Target, the bacterial acetyltransferase EpsM: MIIEFEGKTPRIHPTAWIAPTAVIIGDVEIGPDSSVFYGCVLRADVNAIRIGARTNIQDNSVLHVDGNAPCILGDDVTVGHMALVHGTTVGNGTLVGMKSTLLSRSVIGEGALIAAGAVVLEDMEIPDRALAAGVPAKIRRELSEEQSAGFIPHAGRYVELSKRHNAALGE

Starting binder, a nanobody of 116 residues: QLQLVESGGGLVQAGGSLRLSCTASGSFYDMGWFRQGPGKEREFVAVIFLGSGYTYYVDSVKGRFTISRDNAKNTLYLQMNSLKSEDTAVYYCAAASEPDSLIRYWGKGTRVTVSS

A model of the two together, with the target as the first chain:
């Protein structure tokens, strides 16, 4: 369901896939081959949501914003099921684990891993290729180049899956 | 034992072609190629998903590189055409055995040098 809010309508690239039960509101831009899975809510009512290419937002995740913090996801980002991404900037190729919470004005680097269930506090900075985990999240170690590089084809799996979901719904 | 063995690297002039091979032992969900140029981090090049045949490529190689596989030989290929000096790198075969796993299996790499 695509909702205009206060004169702003979501702009979704033609190759992106939005599940029928997803709700996308306001000042949202979604790049090519990106996907928003079932039950997601992307609400850009007091600031912008910007999503790059080949990025996937998995089932029942929520993206929201603050007046001073847009939500910006780069390319090849994976947001696992039931995650909350709230006014956060997330670099290319990062994997945001399922059920994690990223709070306003946090900045996540490229090729990073936010572990499942982690809570990244407001204003926290997570470097490139960092593994962050826990409640509150702490930087645990640096990932190898191989581990971080592998997140790219992981996001590609969801590009492939989203095309199969689109086909199944049209048949 | 899951193993990936690359071959086919070498020295080639700019504008030339090479075909890389990766022989796999075991079953995988996806297989792909990564590369690491001098002084650079390892970067994604191309992937093929073995069930669906879906492929995708980093933008810098689209139209020049083709990823394919031979299921009977359990072998992955990368056909590299119109090679440029910036394609000089060690090329790595990598594969995932399960769709939800974050673990990838890696080969030891094969060196490609593109001379101007």
């Amino acid at each position: 369901m695509i909702i205009e809010f206060e004169g702003k309508t979501p702009r979704i690239h033609p190759t992106a896939w939005i599940a029928p039960t997803a709700v996308i509101i306001g000042d949202v831009e979604i790049g090519p081959d990106s996907s928003v899975f079932y039950g997601c809510v992307l609400r850009a009512d007091v600031n912008a949501i910007r999503i790059g290419a080949r990025t996937n937002i998995q089932d029942n995740s929520v993206l929201h914003v603050d007046g001073n913090a847009p939500c910006i996801l780069g390319d090849d980002v994976t947001v696992g099921h039931m995650a909350l991404v709230h006014g956060t900037t997330v670099g290319n190729g990062t994997l945001v684990g399922m059920k994690s919470t990223l709070l306003s004005r946090s900045v996540i680097g490229e090729g990073a891993l936010i572990a499942a269930g982690a809570v990244v506090l407001e204003d926290m900075e997570i470097p490139d290729r960092a593994l962050a985990a826990g409640v509150p999240a702490k930087i645990r170690r640096e990932l190898s180049e191989e581990q971080s590089a592998g997140f790219i084809p992981h996001a590609g799996r969801y590009v492939e899956l989203s095309k199969r979901h689109n086909a199944a719904l049209g048949e | 034992q899951l193993q990936l063995v690359e071959s086919g690297g070498g020295l080639v002039q700019a504008g030339g072609s090479l075909r890389l091979s990766c022989t796999a032992s075991g079953s995988f969900y996806d297989m792909g190629w990564f590369r690491q140029g001098p002084g650079k981090e390892r970067e994604f090049v191309a992937v093929i998903f073995l069930g669906s045949g879906y492929t995708y490529y980093v933008d810098s190689v689209k139209g020049r590189f083709t990823i394919s596989r031979d299921n009977a030989k359990n072998t992955l290929y990368l056909q590299m055409n119109s090679l440029k000096s910036e394609d000089t790198a060690v090329y790595y075969c990598a594969a995932a055995s399960e769709p939800d796993s974050l673990i990838r299996y890696w080969g030891k790499g094969t060196r490609v040098t593109v001379s101007s």

The site was mainly a helical stretch of the target from E145 to R164, together with loop residues R54, L95 and R129. Small target residues such as A149, G150, P153 and G156 lay among charged ones such as E146, R157, E160 and K163. Numbering is sequential along each chain and follows no antibody scheme. All structures and binding effects described here were computed, not measured.

The first mutant changed Y to L at position 54 of the binder, where the tyrosine rested against target V159, E160 and K163. When this substitution entered the starting design, predicted binding declined. Leucine reached only E160, which suggested that the broad ring was needed to cover this patch.

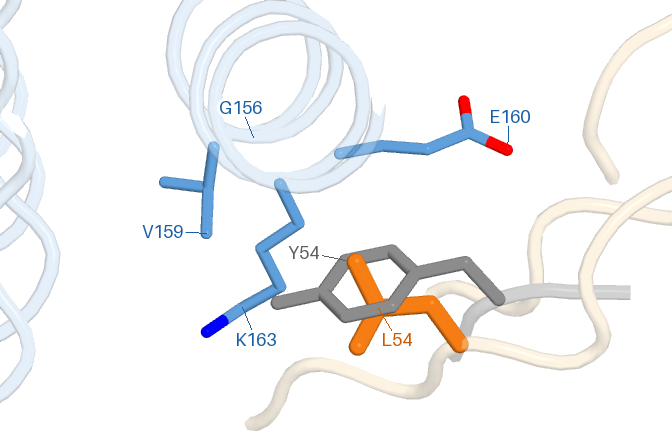
Y to L at position 54 beside target V159, E160 and K163, with the old side chain gray, the new one orange and target residues blue. Dashes in these pictures mark polar contacts in a single prediction; the text counts only contacts that most of the models share.

Y to W at position 29 replaced a tyrosine that only grazed target E160 and R164. The prediction was unfavorable, and the starting design remained the current lead. Tryptophan lay against target R157 instead, a shift that did not clearly explain the loss.

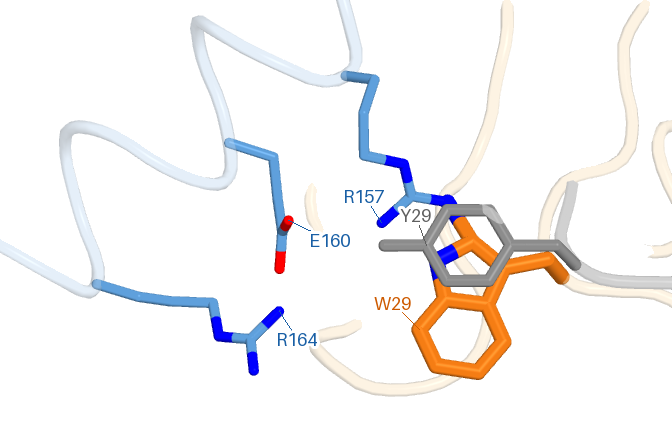
Y to W at position 29, with target R157, E160 and R164.

F to Y at position 49 added a hydroxyl to a ring lying on target G156 and R157. The modeled complex suggested tighter binding, and this mutant became the current lead. Tyrosine kept that packing and hydrogen-bonded to the backbone of target P153 and R157, which probably outweighed a lost contact between binder L102 and target L95.

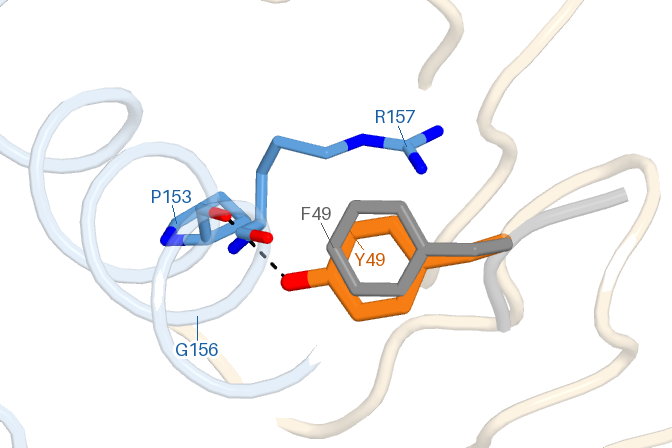
F to Y at position 49, with target P153, G156 and R157.

Binder S52 touched target E160 and hydrogen-bonded to it. With S to N at position 52, the nanobody was predicted to bind about as tightly, so the lead kept serine. Asparagine made the same contacts, apparently serving as an equivalent polar partner.

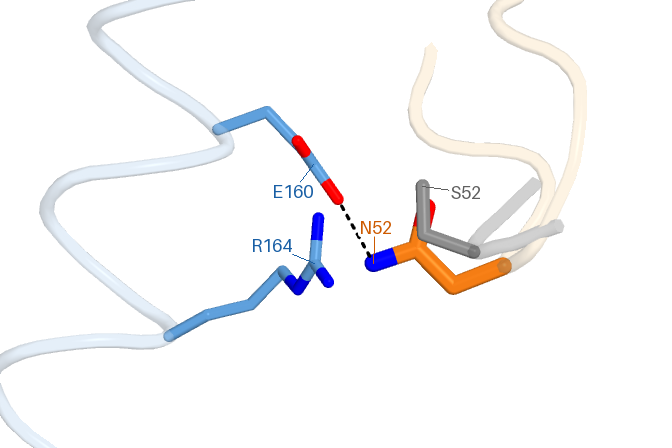
S to N at position 52, with target E160 and R164.

S to A at position 52 removed the hydroxyl that bonded to target E160. When it was introduced into the current lead, computed binding weakened. Alanine scarcely reached E160; taken with the asparagine result, this pointed to the hydrogen bond as the useful feature.

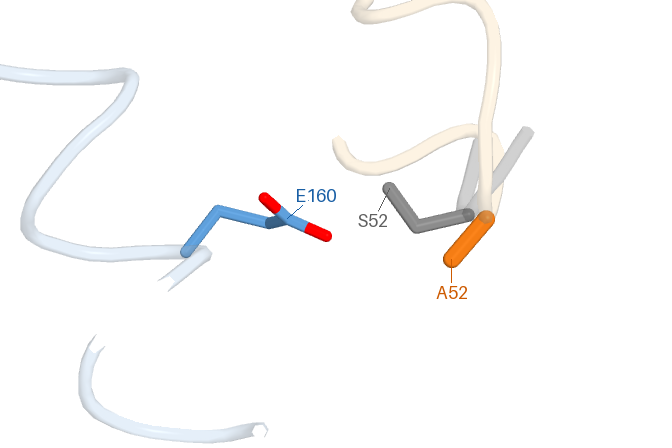
S to A at position 52, with target E160.

P to I at position 99 replaced a proline that had no consistent target contact in the current lead. The prediction was favorable, and the substitution was carried forward. Isoleucine nestled against target R157, Y158 and L161 while its backbone hydrogen-bonded to R157, and binder R104 gained a bond to the backbone of target G150. The branched side chain likely buried nonpolar surface that proline had left exposed.

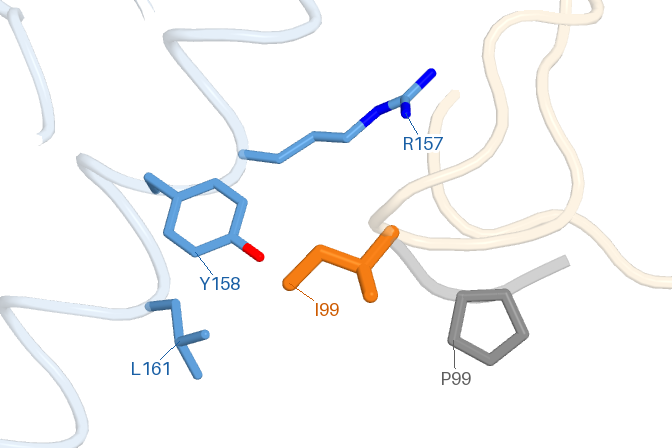
P to I at position 99, with target R157, Y158 and L161 and the old binder overlaid on the new pose.

G to H at position 51 put a side chain where glycine had made no lasting contact. The model indicated tighter binding than for the current lead, and histidine was retained. Its ring lay against target R164, plausibly extending the interface toward that end of the site.

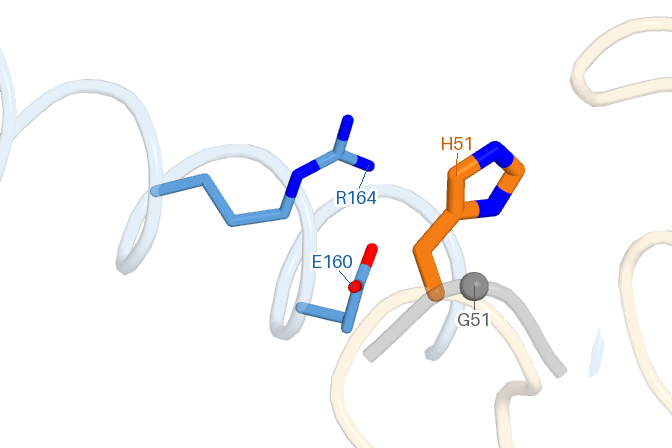
G to H at position 51, with target E160 and R164.

Y to W at position 54 enlarged the ring covering target V159, E160 and K163. With it, the modeled binder appeared to hold about as tightly, and the lead was unchanged. Tryptophan covered G156, V159 and E160, seemingly an even trade of K163 for G156, while binder L102 lost touch with target L113.

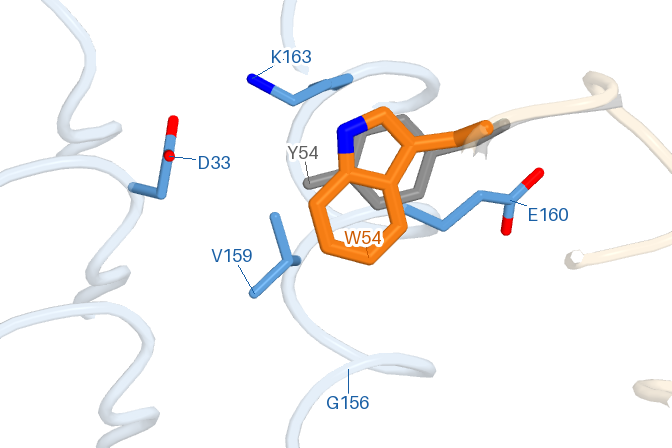
Y to W at position 54, with target G156, V159, E160 and K163.

Y to R at position 54 exchanged that same tyrosine for a flexible, positively charged chain. Once it was placed in the current lead, predicted binding fell sharply. The arginine only brushed target D33, V159 and E160, and binder Y29, R42 and R104 lost hydrogen bonds. Despite the nearby acids, this position seemed to need an aromatic face more than a complementary charge.

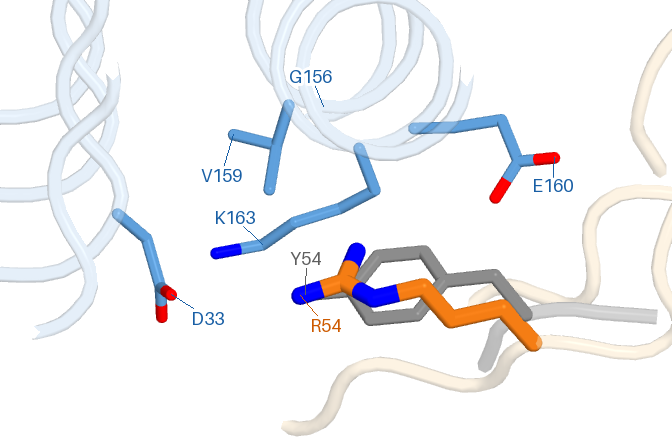
Y to R at position 54, with target D33, V159, E160 and K163.

Y to D at position 29 removed a tyrosine that by now leaned on target R157 and hydrogen-bonded to E160 and R164. The computed effect was strongly unfavorable. Aspartate formed a salt bridge with R157, and binder Y49 and Y56 gained contacts, but H51 left target R164 and the backbones of E98 and I99 lost their bonds to R157. The charge pair apparently could not replace tyrosine's combination of ring and hydroxyl, which tryptophan had also lacked.

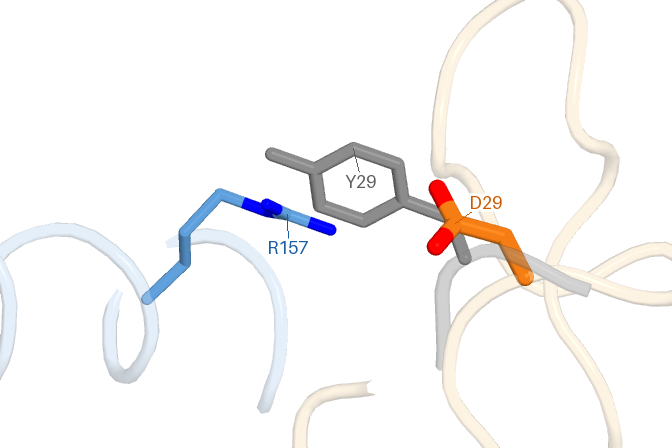
Y to D at position 29, with target R157 and the old binder overlaid on the new pose.

The next mutant combined H to S at position 51, E to S at position 98 and R to L at position 104. H51 had rested on target R164, and the E98 backbone had bonded to target R157. R104 had bonded to the target's G150 backbone and touched P153, close to the like charge of R157. The modeled complex suggested much looser binding than for the current lead. S51 hydrogen-bonded to target E160, but S98 hardly reached R157, and L104 only skimmed G150 and R157. The thinner contact probably mattered, though no single substitution could be blamed.

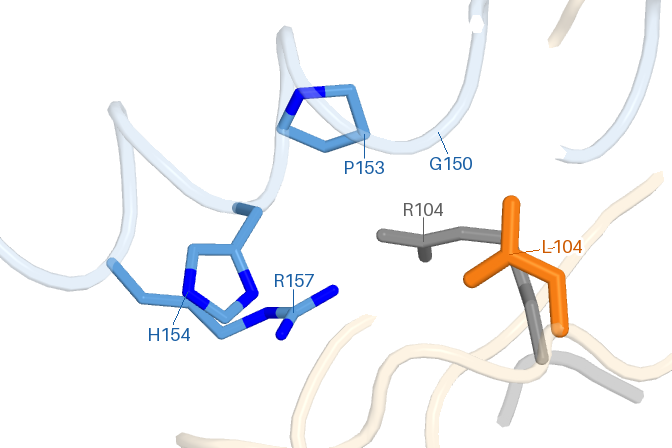
R to L at position 104, with target G150, P153, H154 and R157.

I to W at position 99 put a bulky ring in place of the isoleucine seated against target R157, Y158 and L161. With it, the binder was predicted to bind far less tightly. Tryptophan found no stable contact, and binder Y29 and H51 lost their hold on target R164. The ring was probably too large for the space.

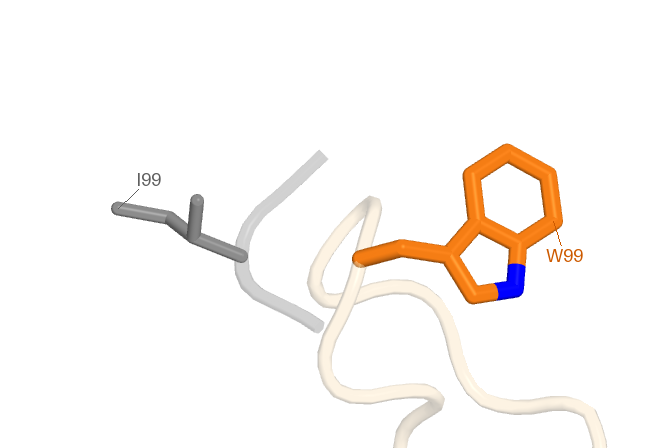
I to W at position 99, with the old binder overlaid on the new pose and no target residue near enough to draw.

Another mutant joined Y to W at position 54, I to N at position 103 and R to Y at position 104. Y54 had covered target V159, E160 and K163, I103 had lacked a regular partner, and R104 had contacted target G150 and P153 near R157. When these substitutions were introduced, predicted binding improved, and all were carried forward. W54 spanned target G156, V159, E160 and K163, and N103 hydrogen-bonded to target Q147. Y104 lay over G150 and P153 and hydrogen-bonded to R157, against which binder D30 now also packed. Replacing a charge repulsion with a hydrogen bond may have helped. W54 alone had been neutral, which pointed toward positions 103 and 104 or the combination, without separating them.

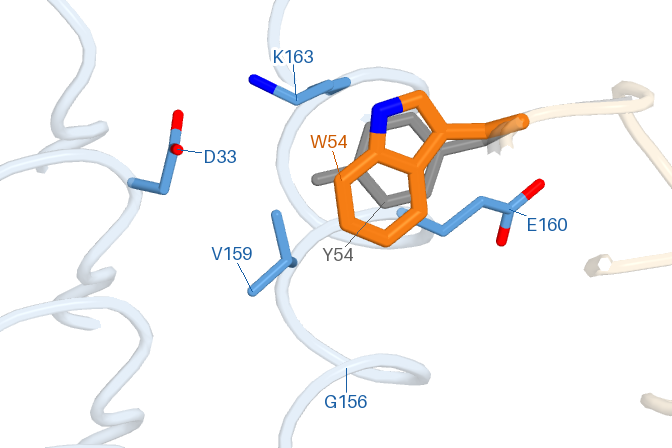
Y to W at position 54 in the combined mutant, with target G156, V159, E160 and K163.

V to L at position 47 lengthened a side chain that touched target P153. The prediction was strongly unfavorable. Leucine still met P153, and binder H51 and S52 gained contacts with target E160, but F34 lost target A149 and G150, and Y29 lost its bond to R164. The extra bulk may have tilted the binder on the helix.

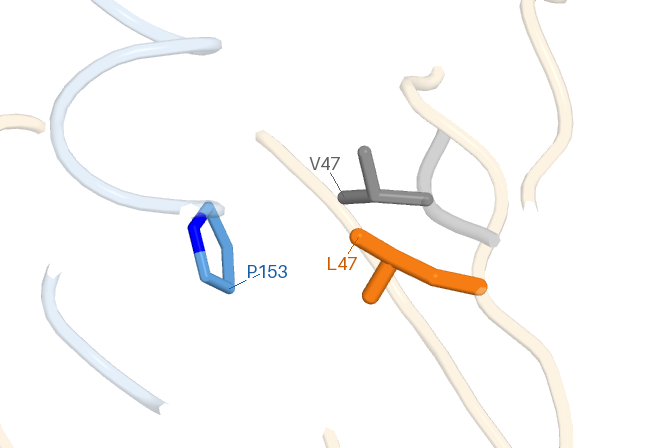
V to L at position 47, with target P153.

I to G at position 99 deleted the side chain that met target R157, Y158 and L161. The model indicated far weaker binding than for the current lead. Glycine made no persistent contact, and neighboring D100 lost its hydrogen bond to target Y158. Together with proline and tryptophan, this implied a need for a nonpolar side chain of about isoleucine's size and shape.

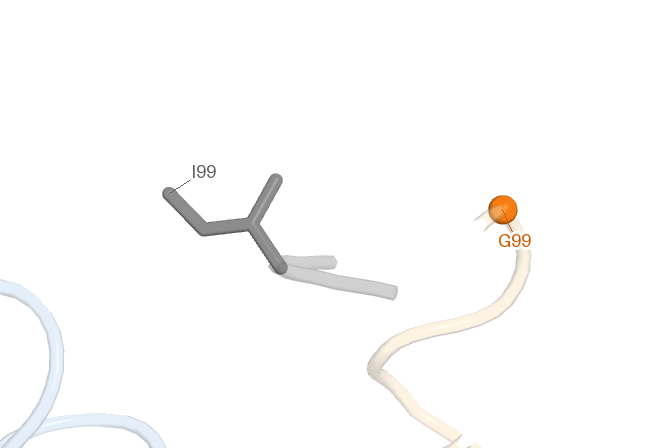
I to G at position 99, with the old binder overlaid on the new pose and no target residue near enough to draw.

D to E at position 30 lengthened an acid that lay against target R157 and formed a salt bridge with it. With glutamate, the binder was expected to bind much less tightly. Both interactions survived, so the local contacts did not explain the drop. Binder R42 and N103 lost hydrogen bonds to target E145 and Q147, respectively, perhaps reflecting a shifted pose.

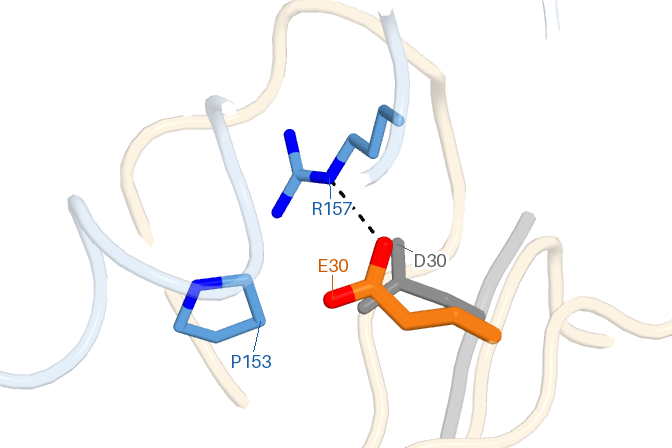
D to E at position 30, with target P153 and R157.

The best design overall carried F to Y at position 49, G to H at 51, Y to W at 54, P to I at 99, I to N at 103 and R to Y at 104. It was predicted to bind far better than the starting nanobody, and its interface was modeled with confidence.

Final binder: QLQLVESGGGLVQAGGSLRLSCTASGSFYDMGWFRQGPGKEREFVAVIYLHSGWTYYVDSVKGRFTISRDNAKNTLYLQMNSLKSEDTAVYYCAAASEIDSLNYYWGKGTRVTVSS

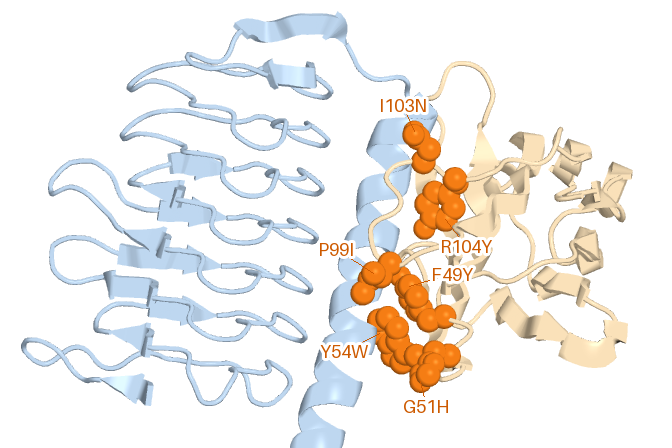
The final complex, with the target pale blue, the binder pale orange and side chains that differ from the start as orange spheres.

The predictions favored a binder that covered the target's small helical residues closely: F34, F44, V47 and Y104 around target P153, and a tyrosine at 49 bonding to the helix backbone. Target R157 was a hub, best served among the variants tried by tyrosine at binder position 29, aspartate at 30 and isoleucine at 99. Toward target E160 and R164, the models preferred histidine at 51, a small hydrogen-bonding side chain at 52 and an aromatic ring at 54. At the other end, binder Q36, R42, N103 and W106 held target E145 to Q147, and E41 paired with target R129, although none of these was tested alone. The predictions disfavored trading the rings at 29 or 54 for charges, removing the polar group at 52, making 99 much larger or smaller, and lengthening 30 or 47 by even one carbon.